# Side-chain edits in a minibinder against an SRPBCC family protein

The target was an SRPBCC family protein from Solirubrobacterales, possibly a single domain of it.

Target sequence: MAQTERLIPASPDRLFAVLSDPASYAHWVVGSDTIRAADRGWPAVGAKIHHRVGWGPLKLDDTTEVLAADAPRHLRLKARARPLGTAHVDLRLEAQGGSTLVTMTEDAGDPLTRLAFNPLTHHLVHRRNVESLRRLEELALGRGPATPDPPRSDGD

Starting minibinder sequence: MFFFFDPGVFFATIAARIEDNPDLFEEVERQLEDFRNEEDFEPGANGDFEGFFLRPVRDVYRRVRRRR

Predicted starting complex, target first:
């Protein structure tokens, strides 16, 4: 389990608004290349975004699904990039005065992914999540790119 | 998408675990086959995942079988 925290000078409502925009994930999530499509009801429980994640020339297409949502305080996601497996990502937003403490917890979501955890790989995940939360702050403060909604994926 | 660090590091870590405990290979192979057979599996843009990422795991398996 990797845990990363950041105090962001924005309200929980503002941060959750960013998290509620499927297109934002291509910008704040390190490794995310493209949001190919998103369910109309994102981030309702069960809603999915269809992402492309990359490492240099190698790209994988898969989905991220909402496991739990309690706006503006909590979003839990199941992110998949098969065959690398599945991660559970928990985002908790706690108001602290005029700022929000964002706690991002990431854990393996299947046995294959669990086999890849060791102190080095935990450190790599933490470093990626530090940068991702920095980017989330930039979007919440209006310093990131605006993006159009991706195509819908739920049969529209 | 958050957890997924370099796939080379990912599979090299798994290969090292199999070298230390060869009984894990059957579970790893089953998981990989299950992923490949899922109807909603979406191959990546370059499509060369099996050759690029799975080779270290299969190479370890072949070495382990030869040592037996």
């Amino acid at each position: 389990m990797a845990q990363t925290e950041r105090l962001i000078p924005a309200s929980p409502d503002r941060l959750f608004a960013v998290l509620s925009d499927p297109a934002s994930y291509a910008h704040w999530v390190v490794g995310s290349d493209t949001i190919r499509a998103a369910d109309r009801g994102w981030p309702a429980v069960g809603a999915k975004i269809h992402h492309r994640v990359g490492w240099g020339p190698l790209k994988l297409d898969d989905t991220t699904e909402v496991l739990a949502a309690d706006a503006p305080r909590h979003l839990r996601l199941k992110a998949r990039a098969r065959p690398l497996g599945t991660a559970h990502v928990d985002l908790r937003l706690e108001a602290q005065g005029g700022s929000t403490l964002v706690t991002m917890t990431e854990d393996a979501g299947d046995p294959l992914t669990r086999l890849a955890f060791n102190p080095l790989t935990h450190h790599l995940v933490h470093r990626r999540n530090v940068e991702s939360l920095r980017r989330l702050e930039e979007l919440a403060l209006g310093r990131g790119p605006a993006t159009p909604d991706p195509p819908r994926s739920d049969g529209d | 998408m958050f957890f997924f660090f370099d796939p080379g590091v990912f599979f090299a870590t798994i290969a090292a675990r199999i070298e230390d405990n060869p009984d894990l290979f059957e579970e790893v192979e089953r998981q990989l086959e299950d992923f490949r057979n899922e109807e909603d599996f979406e191959p990546g843009a370059n499509g060369d995942f099996e050759g690029f990422f799975l080779r270290p795991v299969r190479d370890v398996y072949r070495r382990v079988r030869r040592r037996r």

All structures here were modelled, and every effect on binding is a prediction drawn from them rather than a measurement.

## 1. Thr13Trp

Thr13, in the binder's first helix, lay against target Ala116. With Thr13Trp, predicted binding came out far weaker than for the starting design, which was retained. The candidate could not be placed reliably on the target, perhaps because the bulky indole did not fit where threonine had.

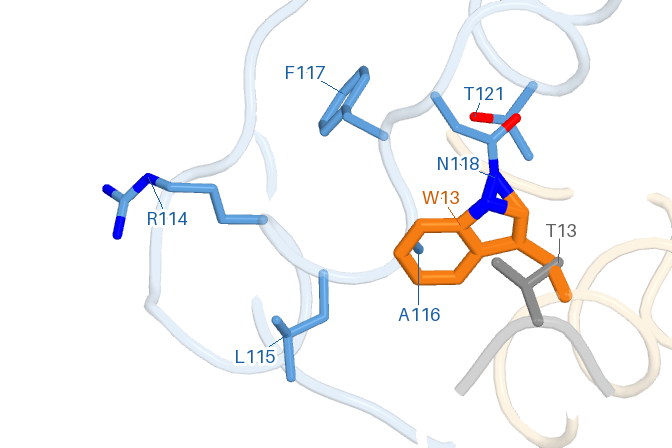
Thr13Trp beside target Leu115, Ala116 and Phe117, with the old side chain gray, the new one orange and the target's residues blue. These views use one predicted model apiece and draw its polar contacts as dashes; the text counts only contacts that most of the models share.

## 2. Phe49Trp

Phe49, in the binder's third helix, rested on target Pro83. Modelling placed Phe49Trp above the starting design, and the edit was carried forward. Tryptophan kept the proline contact, while binder Phe35 reached target Asp110 and binder Asp40 formed a salt bridge with target Lys48. The benefit may therefore have come indirectly, from a small shift in how the binder sat.

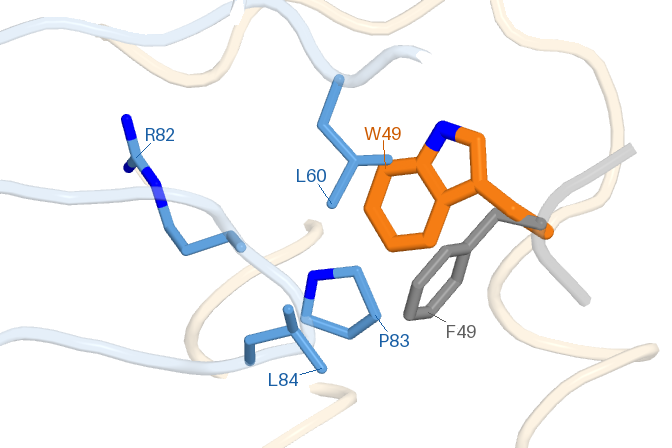
Phe49Trp with target Leu60, Arg82, Pro83 and Leu84.

## 3. Met1His and Phe10Tyr

The binder's Met1 touched target Val29 and made a backbone hydrogen bond with Val30. Phe10, in the first helix, contacted target Leu84, Leu112, Thr113 and Ala116. The models suggested that these edits made binding neither stronger nor weaker, and neither was kept. His1 found no stable partner, whereas Tyr10 preserved the packing and added hydrogen bonds to target Thr113 and the Gly85 backbone. Gain and loss may have cancelled.

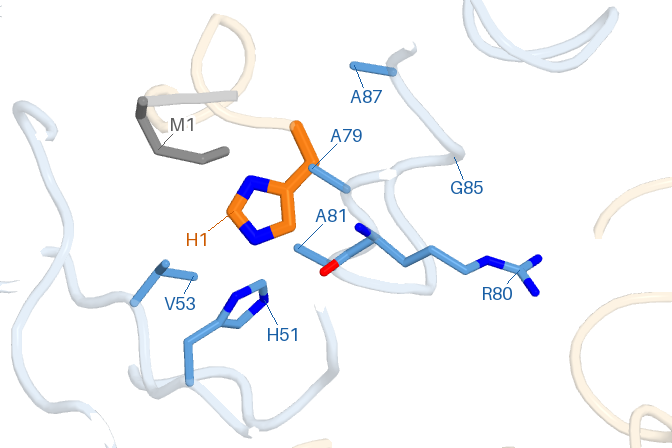
Met1His near target His51, Val53 and Ala79, with the old binder laid onto the new pose.

## 4. Phe2Tyr and Asp6Met

In the binder's N-terminal loop, Phe2 lay on target Thr64, Ala79 and Val89, while Asp6 grazed target Trp55. The pair probably impaired binding, according to the models, and was discarded. Tyr2 moved to target His51 and Val53, Met6 made no lasting contact, and binder Pro7 left target Leu58 and Leu84. This rearrangement may explain the decline, though neither edit was isolated.

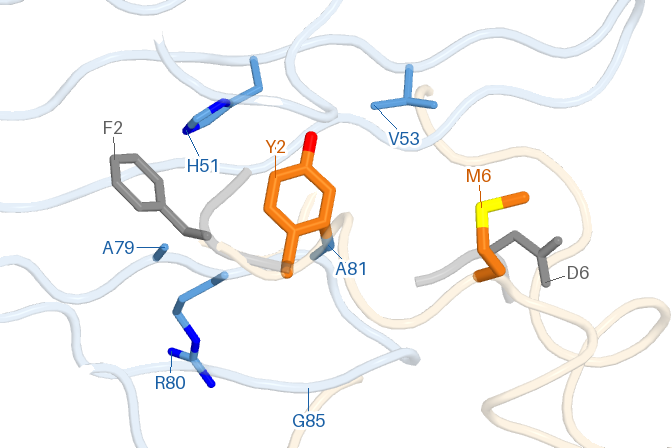
Phe2Tyr and Asp6Met with target His51, Val53 and Ala79, the old binder laid onto the new pose.

## 5. Phe4Met and Phe53Met

The binder's Phe4 touched target Ala87, and Phe53, in the third helix, touched target Leu58 and Pro83. The edits left the predicted hold on the target as it was and were not adopted. Met4 shifted to target Val125, and Met53 kept both partners, suggesting that a flexible hydrophobic chain could substitute for either ring.

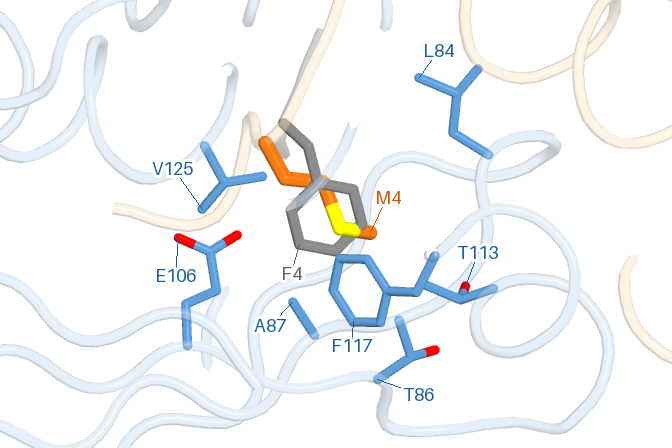
Phe4Met with target Ala87, Glu106 and Val125.

## 6. Phe3Pro and Gln31Thr

The binder's Phe3 spread across target Ala79, Arg80, Ala81, Thr86 and Ala87. Gln31, in the second helix, met target Leu112. With both edits, computed binding came out stronger, and the candidate became the best design so far. Pro3 only brushed target Glu106, but Thr31 contacted Asp110 as well as Leu112, and binder Phe35 gained target Thr86. Proline may have stiffened the loop, or the shorter threonine may have seated the helix better.

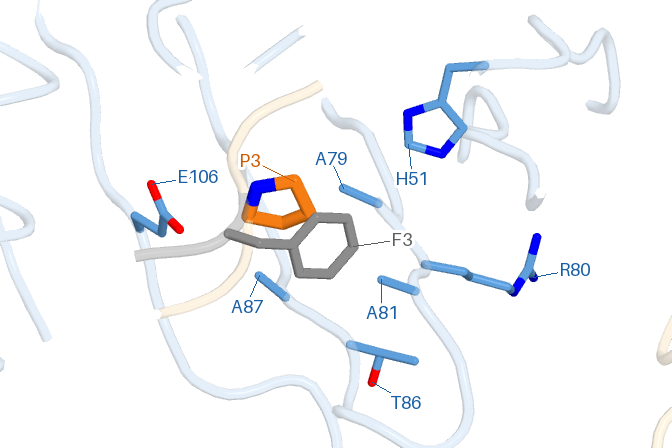
Phe3Pro with target Ala79, Thr86, Ala87 and Glu106.

## 7. Phe2Pro

The binder's Phe2 now lay against target Glu106. Modelling put Phe2Pro level with the best design so far, so phenylalanine stayed. Proline scarcely reached the glutamate, implying that the ring had contributed little there.

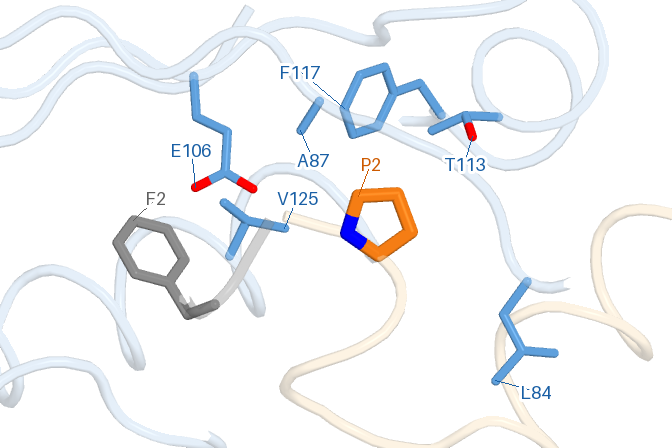
Phe2Pro near target Glu106 and Val125, with the old binder laid onto the new pose.

## 8. Phe4Pro and Phe5Leu

The binder's Phe4 touched target Ala81 and hydrogen-bonded through its backbone to Arg128, while Phe5 covered target Ala116, Phe117, Thr121 and Val125. The edits were expected to make binding neither stronger nor weaker, and were set aside. Pro4 made only glancing contacts, while Leu5 settled on target Phe117, Thr121 and Leu124. Neither ring appeared essential.

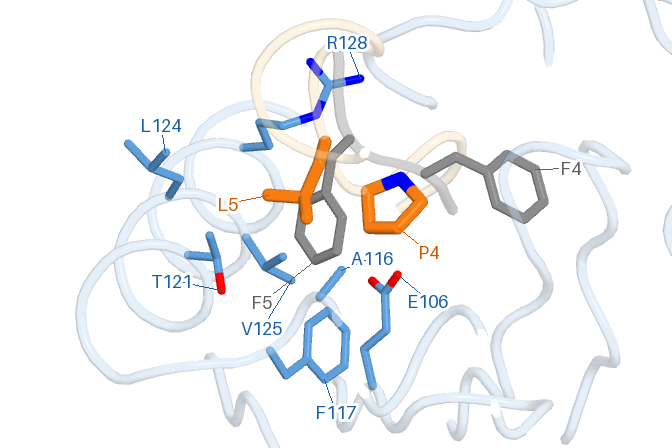
Phe4Pro and Phe5Leu with target Phe117, Thr121, Leu124 and Arg128.

## 9. Phe11Asn and Phe35Arg

Phe11, in the binder's first helix, lightly touched target Leu84. Phe35, in the second, sat among target Arg82, Pro83, Gly85, Thr86 and Asp110. These edits probably impaired binding severely in the models, and were dropped. Asn11 lost steady contact. Arg35 formed a salt bridge with target Asp110 and a hydrogen bond to the Pro83 backbone, but left Gly85 and Thr86. The new polar bonds apparently could not compensate for removing two hydrophobic rings.

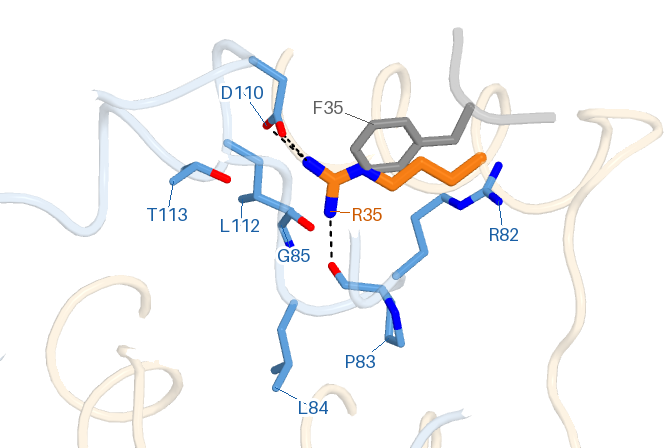
Phe35Arg with target Arg82, Pro83, Asp110 and Leu112.

## 10. Thr13Val and Trp49Leu

The binder's Thr13 still touched target Ala116. Trp49 by now contacted target Trp55, Leu58, Lys59, Leu60 and Pro83, with a hydrogen bond to the Lys59 backbone. The edits tightened the predicted hold on the target, and both were carried forward. Val13 stayed on Ala116, and Leu49 touched only Leu58 and Leu60. Valine offers threonine's shape without its hydroxyl, plausibly suiting alanine, and leucine may have fitted neatly against the target leucines. Their separate contributions remained unknown.

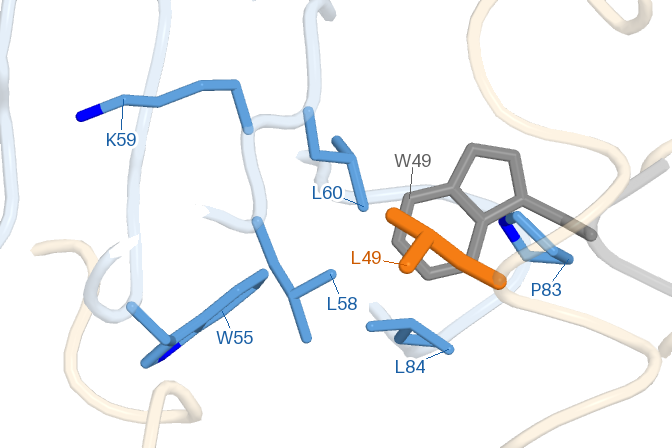
Trp49Leu with target Trp55, Leu58, Leu60 and Pro83.

## 11. Phe5Asn and Phe11Trp

The backbone of binder Phe5 hydrogen-bonded to target Trp55 and Arg128, and Phe11 lay on target Leu84 and Leu112. With these edits, predicted binding came out weaker than for the best design so far, which stood. Asn5 kept only the Trp55 bond, while Trp11 retained the same partners. The lost Arg128 bond or the added bulk could have been responsible.

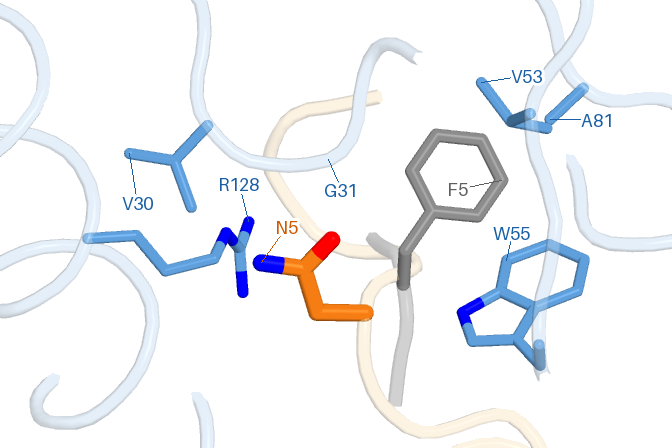
Phe5Asn with target Val30, Trp55 and Arg128.

## 12. Glu27Ile and Phe35Tyr

In the binder's second helix, Glu27 skimmed target Pro111 and Leu115, and Phe35 occupied its site between target Arg82 and Asp110. Modelling placed the candidate above the best design so far, and both edits were kept. Ile27 packed against Pro111 and Leu115, while Tyr35 preserved most ring contacts, reached Leu112 and hydrogen-bonded to Asp110. Binder Thr31 also gained a hydrogen bond to the target's Leu112 backbone. Either edit could have helped, one by matching a nonpolar patch and the other by pairing a hydroxyl with a carboxylate.

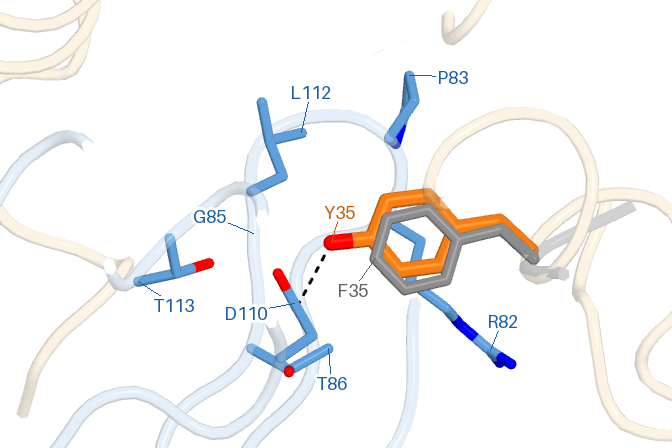
Phe35Tyr with target Arg82, Pro83, Asp110 and Leu112.

## 13. Asp6Ser

Asp6, just before the binder's first helix, had no consistent target partner. There was reason to expect that Asp6Ser made binding neither stronger nor weaker, and it was not retained. Serine merely grazed target Trp55, as befitted a peripheral position.

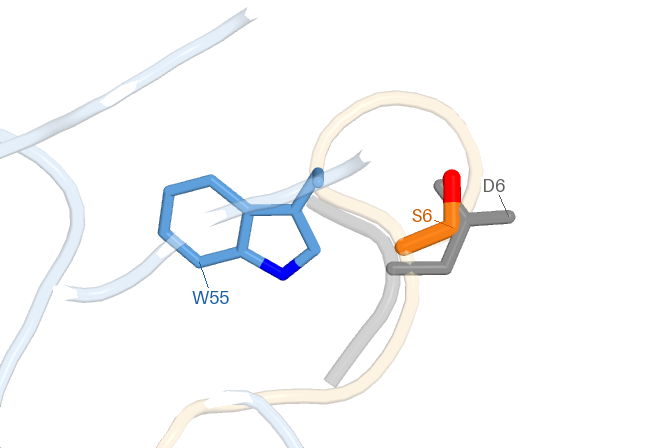
Asp6Ser beside target Trp55.

## 14. Phe4Pro and Val28Ala

The binder's Phe4 touched target Ala81 and made backbone hydrogen bonds to Trp55 and Arg128. Val28, in the second helix, rested on target Leu112. The models indicated that the pair probably impaired binding, so it was rejected. Pro4 met Val125 and kept the Arg128 bond but lost that to Trp55, and Ala28 hardly reached Leu112. Since Phe4Pro had been tolerated in candidate 8, the shortened side chain at 28 was the likelier cause.

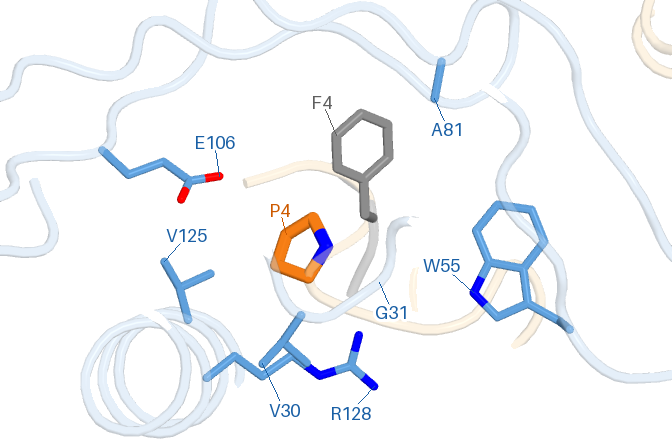
Phe4Pro with target Trp55, Val125 and Arg128.

## 15. Met1Gly

The binder's Met1 lay on target Val29, Ala79 and Val89. Met1Gly left the computed hold on the target unchanged and was not carried forward. Glycine only brushed Val29 and Ala79, while binder Phe5 took over the Trp55 hydrogen bond from Phe4. The loop seemed able to absorb the loss by rearranging.

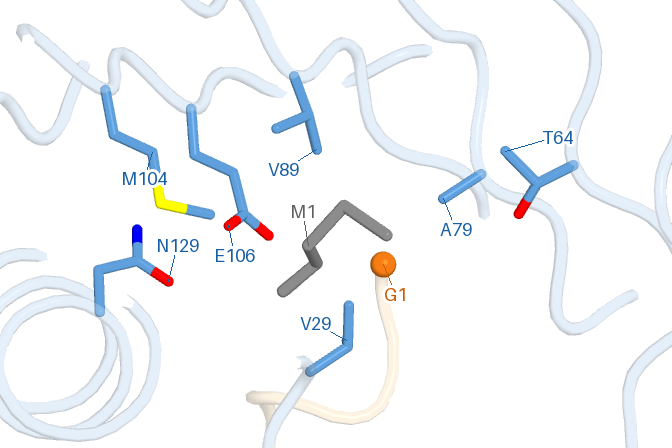
Met1Gly with target Val29, Ala79 and Val89.

## 16. Val13Tyr and Glu50Met

The binder's Val13 touched target Ala116, and Glu50, in the third helix, touched target Pro83. With these edits, modelled binding came out weaker, and both were discarded. Met50 stayed on Pro83. Tyr13 extended to target Thr121, while binder Phe10 lost Thr121 and Phe117. Together with Thr13Trp, this suggested that large rings crowded position 13, although Met50 may have contributed.

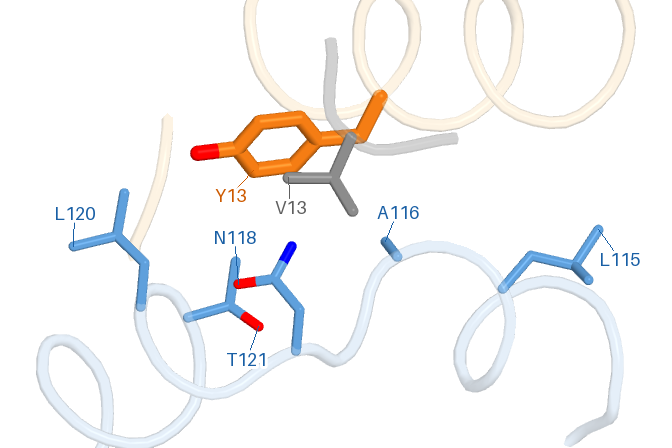
Val13Tyr with target Leu115, Ala116 and Thr121.

## 17. Phe5Leu and Tyr35Asp

The binder's Phe5 contacted target Leu124 and Arg128, while Tyr35 lay among target Arg82, Pro83, Thr86 and Leu112 and hydrogen-bonded to Asp110. Modelling placed the candidate far below the best design so far, which remained in place. Leu5 touched Thr121 and Leu124. Asp35 held only Arg82 and brought its negative charge close to Asp110. As Phe5Leu had been tolerated earlier, lost packing and repulsion at position 35 were the probable causes.

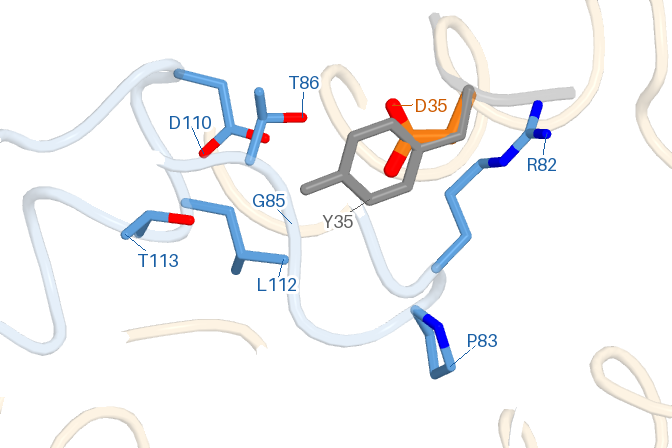
Tyr35Asp with target Arg82, Pro83 and Asp110.

## 18. Phe5Pro and Tyr35Asp

This candidate replaced the same binder residues, Phe5 beside target Leu124 and Arg128, and Tyr35 between target Arg82 and Asp110. Binding was expected to be much weaker, and neither edit was kept. Pro5 touched only Thr121, and Asp35 only Arg82. No close approach of like charges appeared this time, suggesting that losing the tyrosine's packing and hydrogen bond was costly in itself.

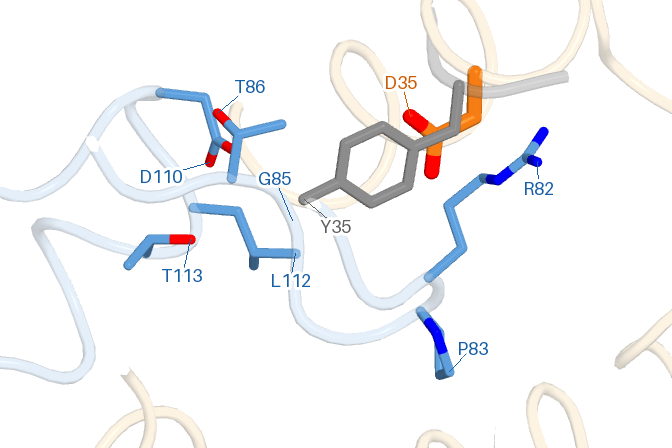
Tyr35Asp with target Arg82, Thr86, Asp110 and Leu112.

## 19. Phe4Ile and Phe41Tyr

The binder's Phe4 lay on target Ala81, with backbone hydrogen bonds to Trp55 and Arg128. Phe41, in the loop after the second helix, rested on target Arg82. The edits probably made no difference to predicted binding and were not adopted. Ile4 moved to Leu84 and lost those bonds, while Tyr41 added Pro83. Both positions appeared to tolerate a conservative exchange.

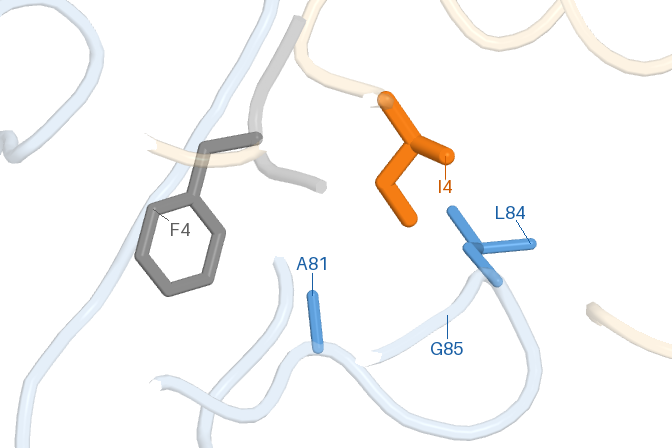
Phe4Ile near target Ala81, Leu84 and Gly85, with the old binder laid onto the new pose.

## The final design and what the target favored

Candidate 12 was the best overall, carrying Phe3Pro, Thr13Val, Glu27Ile, Gln31Thr, Phe35Tyr and Phe49Leu. Its interface was modelled with confidence, and its predicted binding was far stronger than the starting design's.

Final sequence: MFPFFDPGVFFAVIAARIEDNPDLFEIVERTLEDYRNEEDFEPGANGDLEGFFLRPVRDVYRRVRRRR

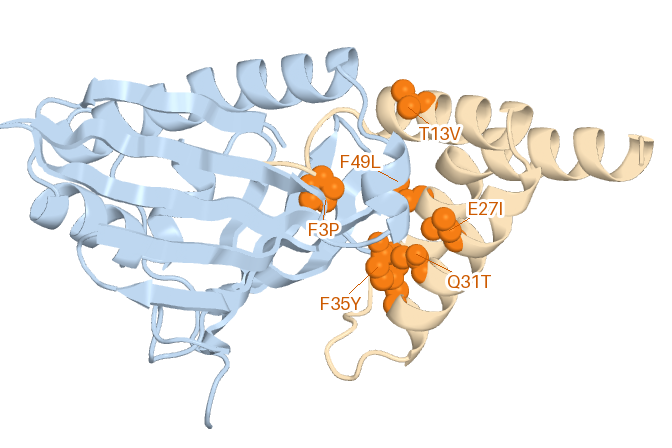
The final complex, with the target pale blue, the binder pale orange and side chains that differ from the start as orange spheres.

The predictions favored an aromatic ring at binder position 35, especially tyrosine, which packed by target Arg82 and Pro83 and hydrogen-bonded to Asp110. Along the target's Pro111 to Phe117 stretch, they favored compact, branched side chains: Val13, Ile27, Val28 and Thr31. Hydrophobic binder residues completed the surface, with Phe10 on target Ala116 and Phe117, Phe11 on Leu84, and Leu49 and Phe53 on Leu58. Most of these preferences came from paired edits and remained inferences.

Binder Glu38 and Asp40 formed salt bridges with target Arg82, and binder Arg17 hydrogen-bonded to the target backbone at Leu115 and Phe117, though none of the three was varied. The N-terminal loop shifted between models and accepted many edits, including the retained Pro3.

The predictions argued against a charged residue at binder position 35 and a large ring at 13, and less firmly against shortening Val28 or replacing Phe5 or Phe11 with asparagine.